# Substitutions in an antibody Fv against a DUF5666 domain-containing protein

The target is a DUF5666 domain-containing protein from Alphaproteobacteria.

Target sequence (residues carry no prefix): MKLSTALFTSALAIGLAFGFTALPTGTAEAGEVKGKIESTKKEGRQIKIGGKTYFISGSRTNVCIKGTCDADRAELKVGMSCKGNTSGKKKGMEFKKVSCK

Starting Fv (heavy chain H: and light chain L:, each numbered sequentially): VH: DVQLQESGPGLVKPSQSLSLTCTVTGYSITGLHRWNWIRQFPGNKLEWMGYIYSSGRTYYNPSLKSRISITRDTSKNQFFLQLNSVTTEDTATYYCAIPQQDFNYWGQGTLVTVSA VL: DIVLTQSPTIMSVSPGEKVTLTCSASSSVNTSRLYWYQQKPGSSPKVWIYSASTLASGVPARFSGSGSGTSYSLTISSMEAEDAASYFCLQKHDKVYTFGGGTKLELK

All structures and effects on binding described here come from computational prediction, not measurement.

1. The starting design has no reliably modelled pose, so its contacts are unknown. What does H:Y59R in CDR-H2 do? Computed binding stays about the same, and the starting design remains the running best. The arginine finds no consistent partner on the target.

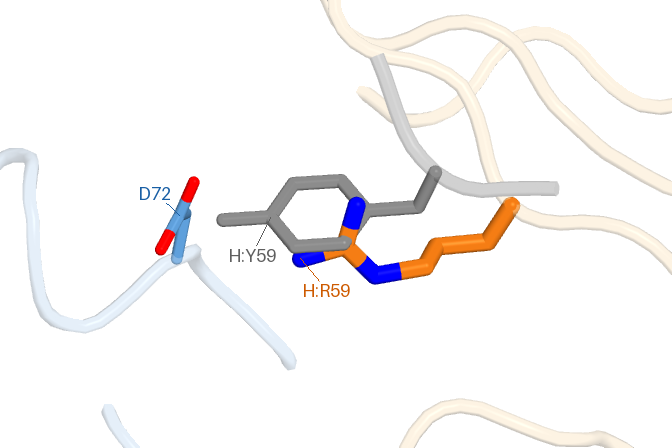
H:Y59R near target D72, with the old side chain in gray, the new one in orange and the target in blue. Dashes in these pictures mark polar contacts in a single prediction; some don't hold up in repeat predictions, and the text doesn't count them.

2. With no contacts yet to go on, how does H:Y59T/H:Q100S, in CDR-H2 and CDR-H3, fare? The mutant underperforms in silico and is dropped. Both side chains become smaller, but the pose is still uncertain, so contacts cannot explain the decline.

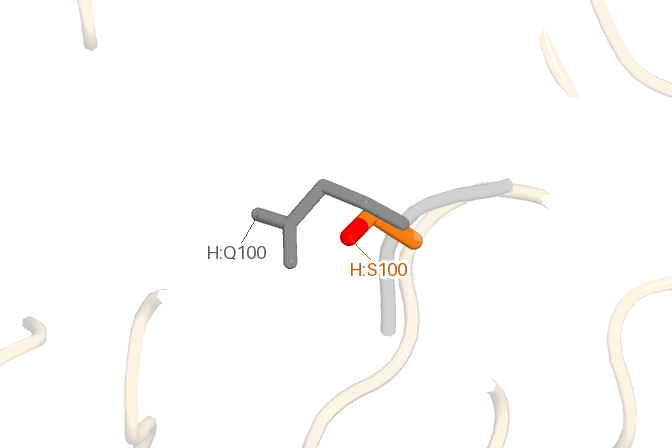
H:Q100S, with the old binder laid onto the new pose and no target residue close enough to draw.

3. What about H:L32I/L:K95V, which reshapes a hydrophobic side chain in CDR-H1 and removes a charge from CDR-L3, neither with known contacts? This mutant is predicted to bind more tightly and becomes the running best. A pose emerges in which H:I32 rests against T68 and L:V95 grazes D72. The β-branched side chains may help the loops settle, though neither substitution can be credited alone.

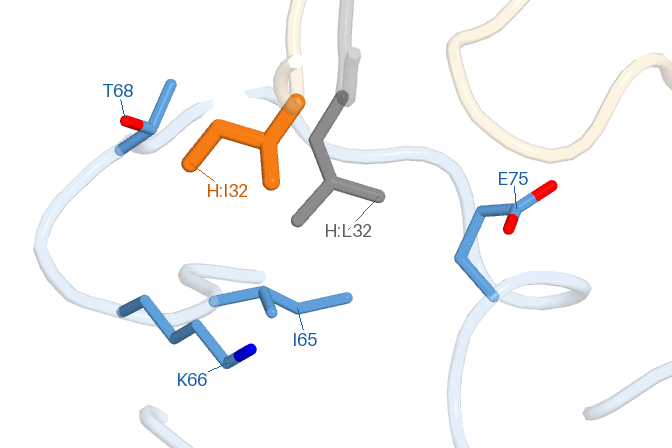
H:L32I with target I65, K66, T68 and E75.

4. H:Y59 now lightly brushes D72 and A74. What does H:Y59R do in this setting? Computed binding goes up, and the substitution is carried forward. H:R59 forms salt bridges with E43 and D72, and H:R57 gains a hydrogen bond to the A74 backbone, while H:R34 and L:K92 give up their bridges to D72. A long, positive side chain suits this acidic pair. It probably made no difference in mutant 1 because that Fv was not positioned to use it.

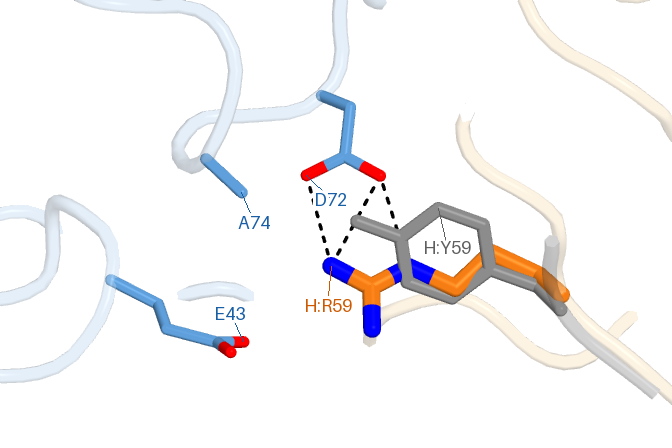
H:Y59R with target E43, D72 and A74.

5. H:Y53 in CDR-H2 lies against E75 on a target helix. L:R33 in CDR-L1 hydrogen-bonds to the backbone of G58 and T61 and forms a salt bridge with D70. What follows from H:Y53R/L:R33S? The calculation strongly disfavors the pair, which is discarded. No dependable pose remains. Serine is probably too short to span the partners of L:R33, although losing the aromatic ring against E75 may also matter.

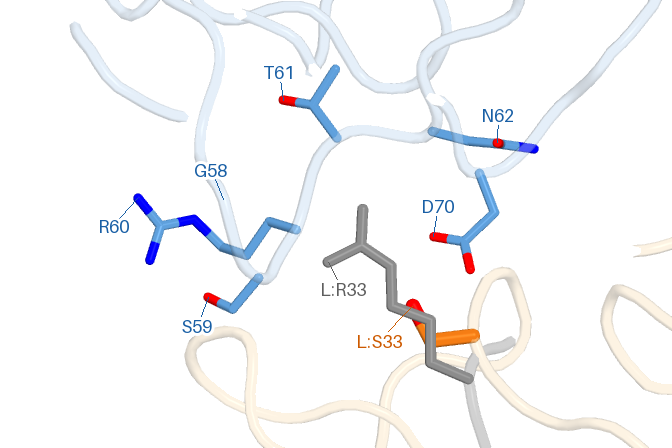
L:R33S with target G58 through N62 and D70.

6. L:N30 in CDR-L1 hydrogen-bonds to the S59 backbone. How does L:N30D, similar in shape but charged, compare? It is predicted to bind more weakly, so asparagine stays. The aspartate makes no lasting contact and the pose shifts: H:I32 leaves T68, H:Y53 leaves E75, and the hydrogen bonds of CDR-H2 rearrange. A likely cause is that a carboxylate, unlike an amide, cannot donate a hydrogen bond to a backbone carbonyl.

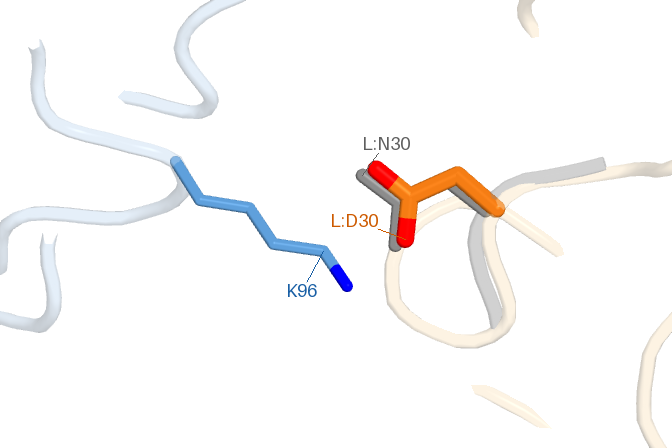
L:N30D with target K96, the old binder laid onto the new pose.

7. L:D94 in CDR-L3 sits against G58. What happens with the reverse exchange, L:D94N? Computed binding goes down, and the running best stands. The asparagine only skims G58 and S59. Aspartate may hold this loop in a better shape for close packing, but it had no salt bridge that would explain a need for its charge.

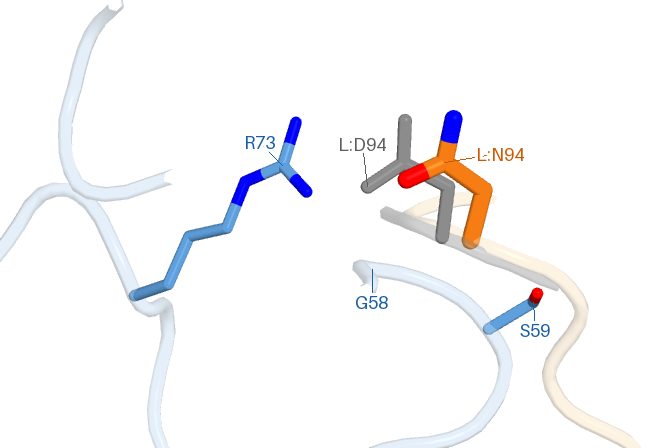
L:D94N with target G58, S59 and R73.

8. In the same loop, L:K92 lies along D70 and forms a salt bridge with it, while L:D94 meets G58. What is the effect of L:K92Y/L:D94S? The mutant is disfavored by the calculation and set aside. L:Y92 packs against D72 and hydrogen-bonds to it, and L:S94 loses touch with the target. H:R34 and H:Y53 also engage D72, but the salt bridges from H:R59 to D72 and from H:R57 to E75 disappear. The new contacts seem a poor trade for the earlier charge pairing.

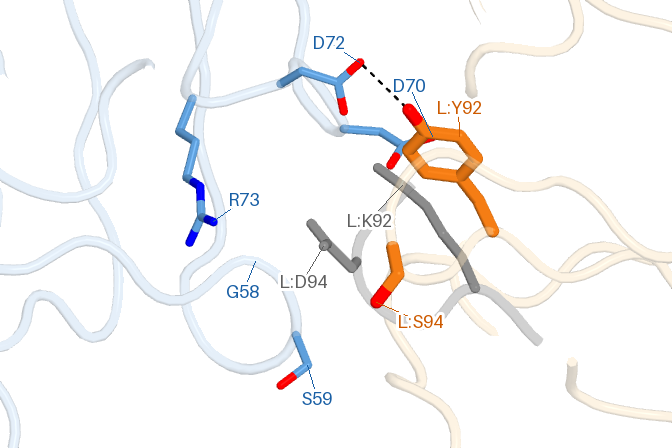
L:K92Y/L:D94S with target G58, S59, D70, D72 and R73.

9. H:I32 rests on T68, and L:R33 links D70 to the backbone of G58 and T61. How does H:I32A/L:R33Q perform? It underperforms in silico and is not kept. The alanine still reaches T68, whereas the glutamine merely brushes S59, and L:D94 comes away from G58. As in mutant 5, the loss of arginine's reach and charge is the likelier cause, but neither mutant isolates it.

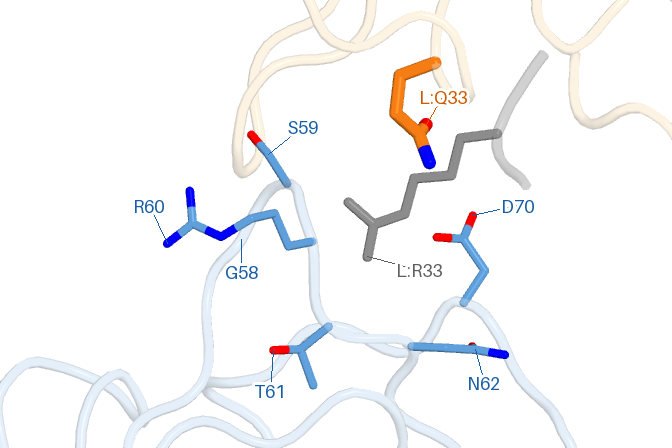
L:R33Q with target G58 through N62 and D70.

10. H:S55 in CDR-H2 hydrogen-bonds to E75, and L:D94 contacts G58. What comes of H:S55I/L:D94T? Predicted binding is weaker, leaving the running best unchanged. Isoleucine has no hydroxyl to offer E75 and makes no stable contact, while threonine only grazes G58. H:I32 moves from T68 to K66, H:Q101 meets T68, and H:R57 gains a bridge to E43. These changes apparently fail to offset the losses, which include the H:R34 bridge to D70 and the H:R57 bond to the A74 backbone.

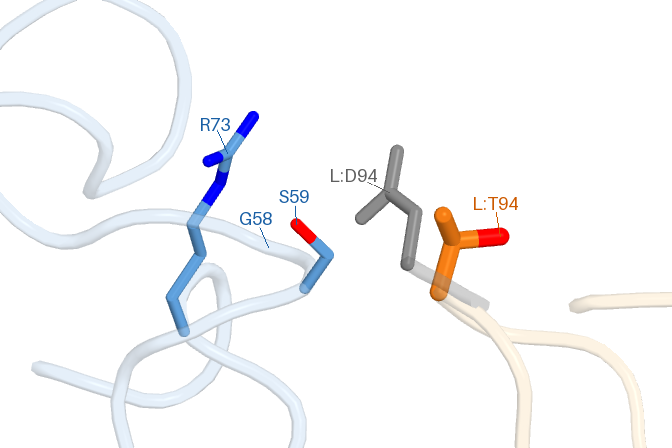
L:D94T with target G58, S59 and R73.

11. H:R59 pairs with E43 and D72. What does the hydrophobic substitution H:R59L do? Computed binding falls sharply, and arginine is retained. The mutant can no longer be placed on the target with confidence. Together with mutant 4, this suggests that positive charge here anchors the pose, a job that neither leucine nor tyrosine can do between two carboxylates.

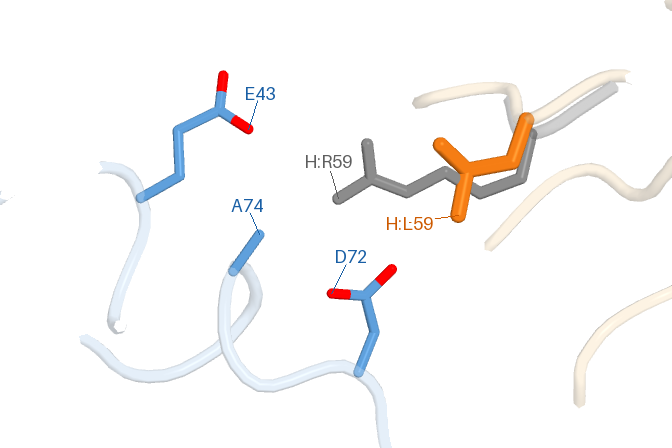
H:R59L laid onto the earlier design's pose, with target E43, D72 and A74.

12. L:Y35 in CDR-L1 has only a glancing contact with D70, and L:T54 in CDR-L2 has no regular partner. How does L:Y35F/L:T54N fare? It outperforms the running best in silico, and both substitutions are carried forward. Neither new residue contacts the target consistently, so the contacts do not explain the gain. Removing a hydroxyl near D70 might suit the surrounding charge pairs, but either substitution could be responsible.

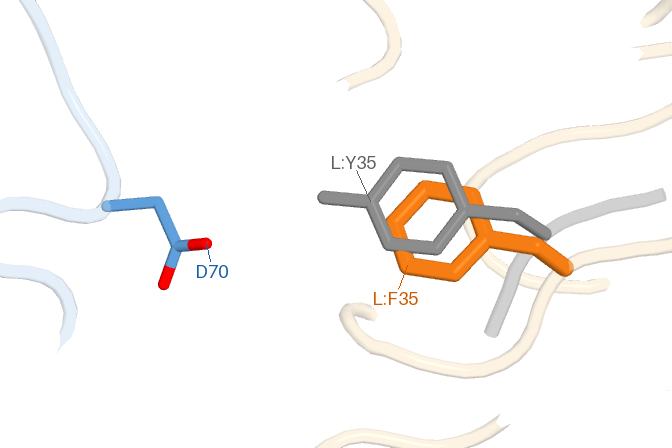
L:Y35F with target D70.

13. H:R34 in CDR-H1 holds D70 through both a salt bridge and a backbone hydrogen bond, and L:D94 still sits against G58. What results from H:R34T/L:D94S? The mutant is predicted to bind much more weakly and is dropped. H:T34 is disengaged and the pose shifts. L:S94 packs against G58 with a backbone-to-backbone hydrogen bond, and L:K92 picks up the D70 backbone, but H:R57 and L:R33 lose their bonds to the backbone of A74 and S59, respectively. Losing the arginine's grip on D70 is a plausible cause, though the serine may contribute.

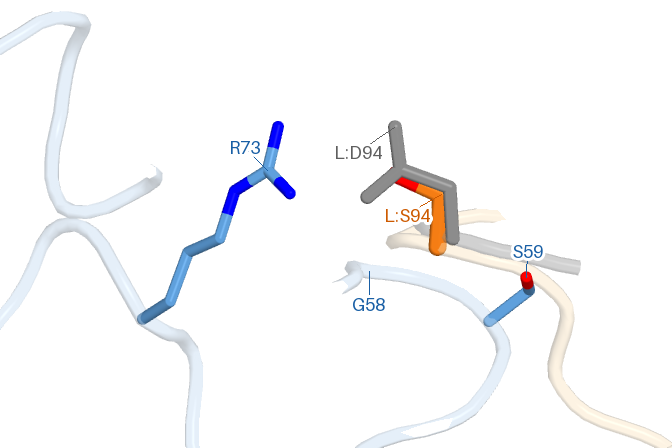
L:D94S with target G58, S59 and R73.

14. L:H93 in CDR-L3 leans on S59. What happens with L:H93N? The calculation strongly disfavors it, so histidine stays. The asparagine has no persistent contact, the pose moves, and H:R57 loses its hydrogen bond to the A74 backbone. The histidine ring may help set the angle at which the whole Fv meets the target, which would explain an effect reaching the heavy chain.

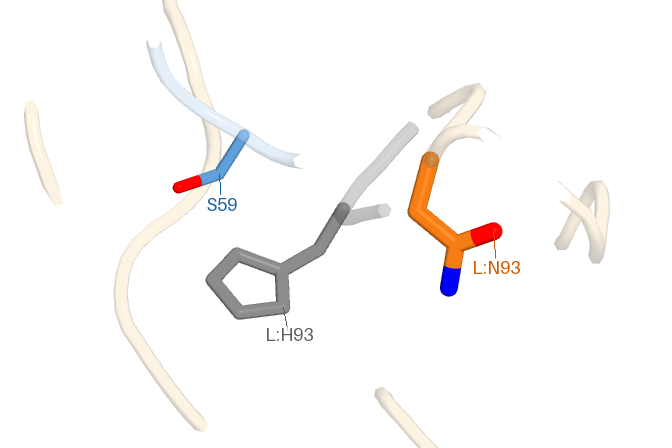
L:H93N with target S59.

15. H:P99 in CDR-H3 makes no sustained contact with the target. What does H:P99L do? Computed binding goes up, making this mutant the running best. The leucine does not engage the target either, but its neighbor H:Q100 gains a hydrogen bond to the C69 backbone. Replacing the rigid proline probably lets the loop adopt a shape that brings the glutamine within reach.

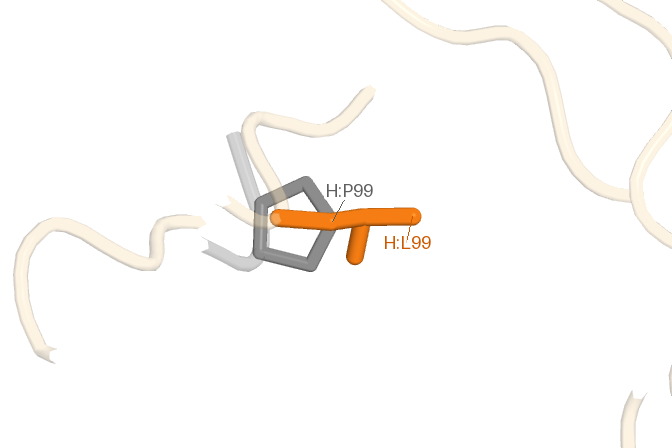
H:P99L, with no target residue close enough to draw.

16. H:N104 in CDR-H3 has no regular target partner, while L:H93 rests on S59. How does H:N104D/L:H93N behave in this background? It underperforms by a wide margin in silico and is discarded. H:D104 stays out of contact, and this time L:N93 does pack against S59. Even so, H:Y53 leaves E75 and H:R57 loses its hold on A74. The added charge may play a part, but read alongside mutant 14, the result suggests that histidine supplies more than simple contact with S59.

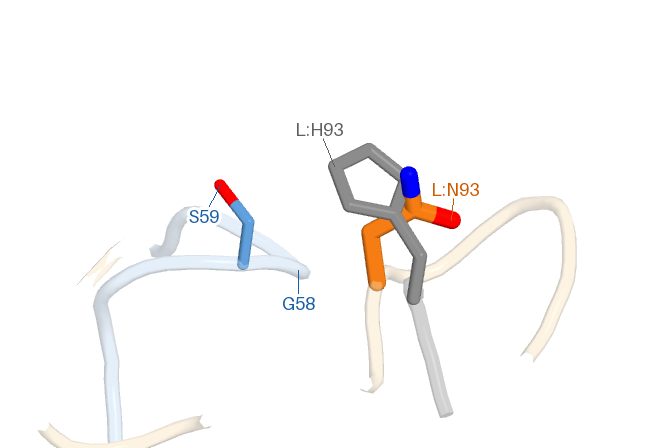
L:H93N with target G58 and S59.

17. L:N30 hydrogen-bonds to the S59 backbone, and L:V95 just grazes D72. What is the effect of the larger side chains in L:N30R/L:V95H? Predicted binding is far weaker, and the running best stands. L:R30 packs against S59 and R60 and bonds to the backbone of both, while L:H95 still only grazes D72. Across the interface, H:R57 moves away from the like-charged K77 but also loses its A74 hydrogen bond and E75 salt bridge. Extra bulk on the light chain may draw CDR-H2 off the helix, outweighing the local gains.

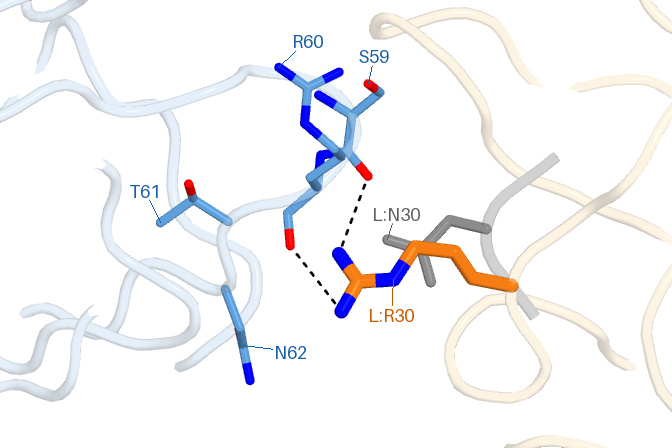
L:N30R with target S59, R60, T61 and N62.

The best design overall is mutant 15, which carries H:L32I/H:Y59R/H:P99L and L:Y35F/L:T54N/L:K95V. It is predicted to bind far more tightly than the starting design, although confidence in its modelled interface is only moderate.

Final sequence: VH: DVQLQESGPGLVKPSQSLSLTCTVTGYSITGIHRWNWIRQFPGNKLEWMGYIYSSGRTRYNPSLKSRISITRDTSKNQFFLQLNSVTTEDTATYYCAILQQDFNYWGQGTLVTVSA VL: DIVLTQSPTIMSVSPGEKVTLTCSASSSVNTSRLFWYQQKPGSSPKVWIYSASNLASGVPARFSGSGSGTSYSLTISSMEAEDAASYFCLQKHDVVYTFGGGTKLELK

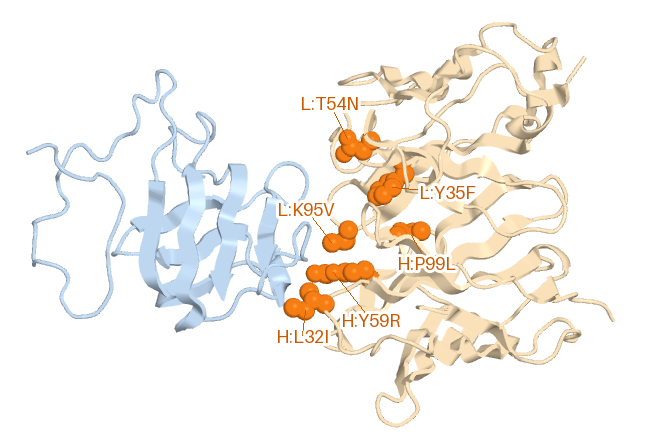
The whole final complex, with the target in pale blue, the binder in pale orange and the side chains that differ from the start as orange spheres.

Against this target, the predictions chiefly favor long, positive side chains facing the acidic residues. H:R59 pairs with E43 and D72, and H:R34, L:R33 and L:K92 converge on D70. H:R57 bridges E43 and E75 and bonds to the A74 backbone, a bond that many of the disfavored mutants lose. Placement matters, since the mutants adding arginine at H:53 or L:30, each with a second substitution, are strongly disfavored.

Along the target loop from G58 to T61, the calculations favor hydrogen-bond donors for the backbone, supplied by L:N30 and L:R33, and the close fit of L:H93 and L:D94. On the heavy chain, the favored design sets the hydrophobic H:I32 against K66 and T68, the aromatic H:Y53 against D72 and E75, and the small hydroxyl of H:S55 beside E75. Residues outside the contact surface count too, as leucine at H:99 appears to let H:Q100 reach C69.

The predictions argue against neutralizing or shortening the basic anchors, and against treating similar residues as interchangeable at L:30, L:93 or L:94. They also disfavor new local contacts that come at the expense of CDR-H2's hold on A74 and E75.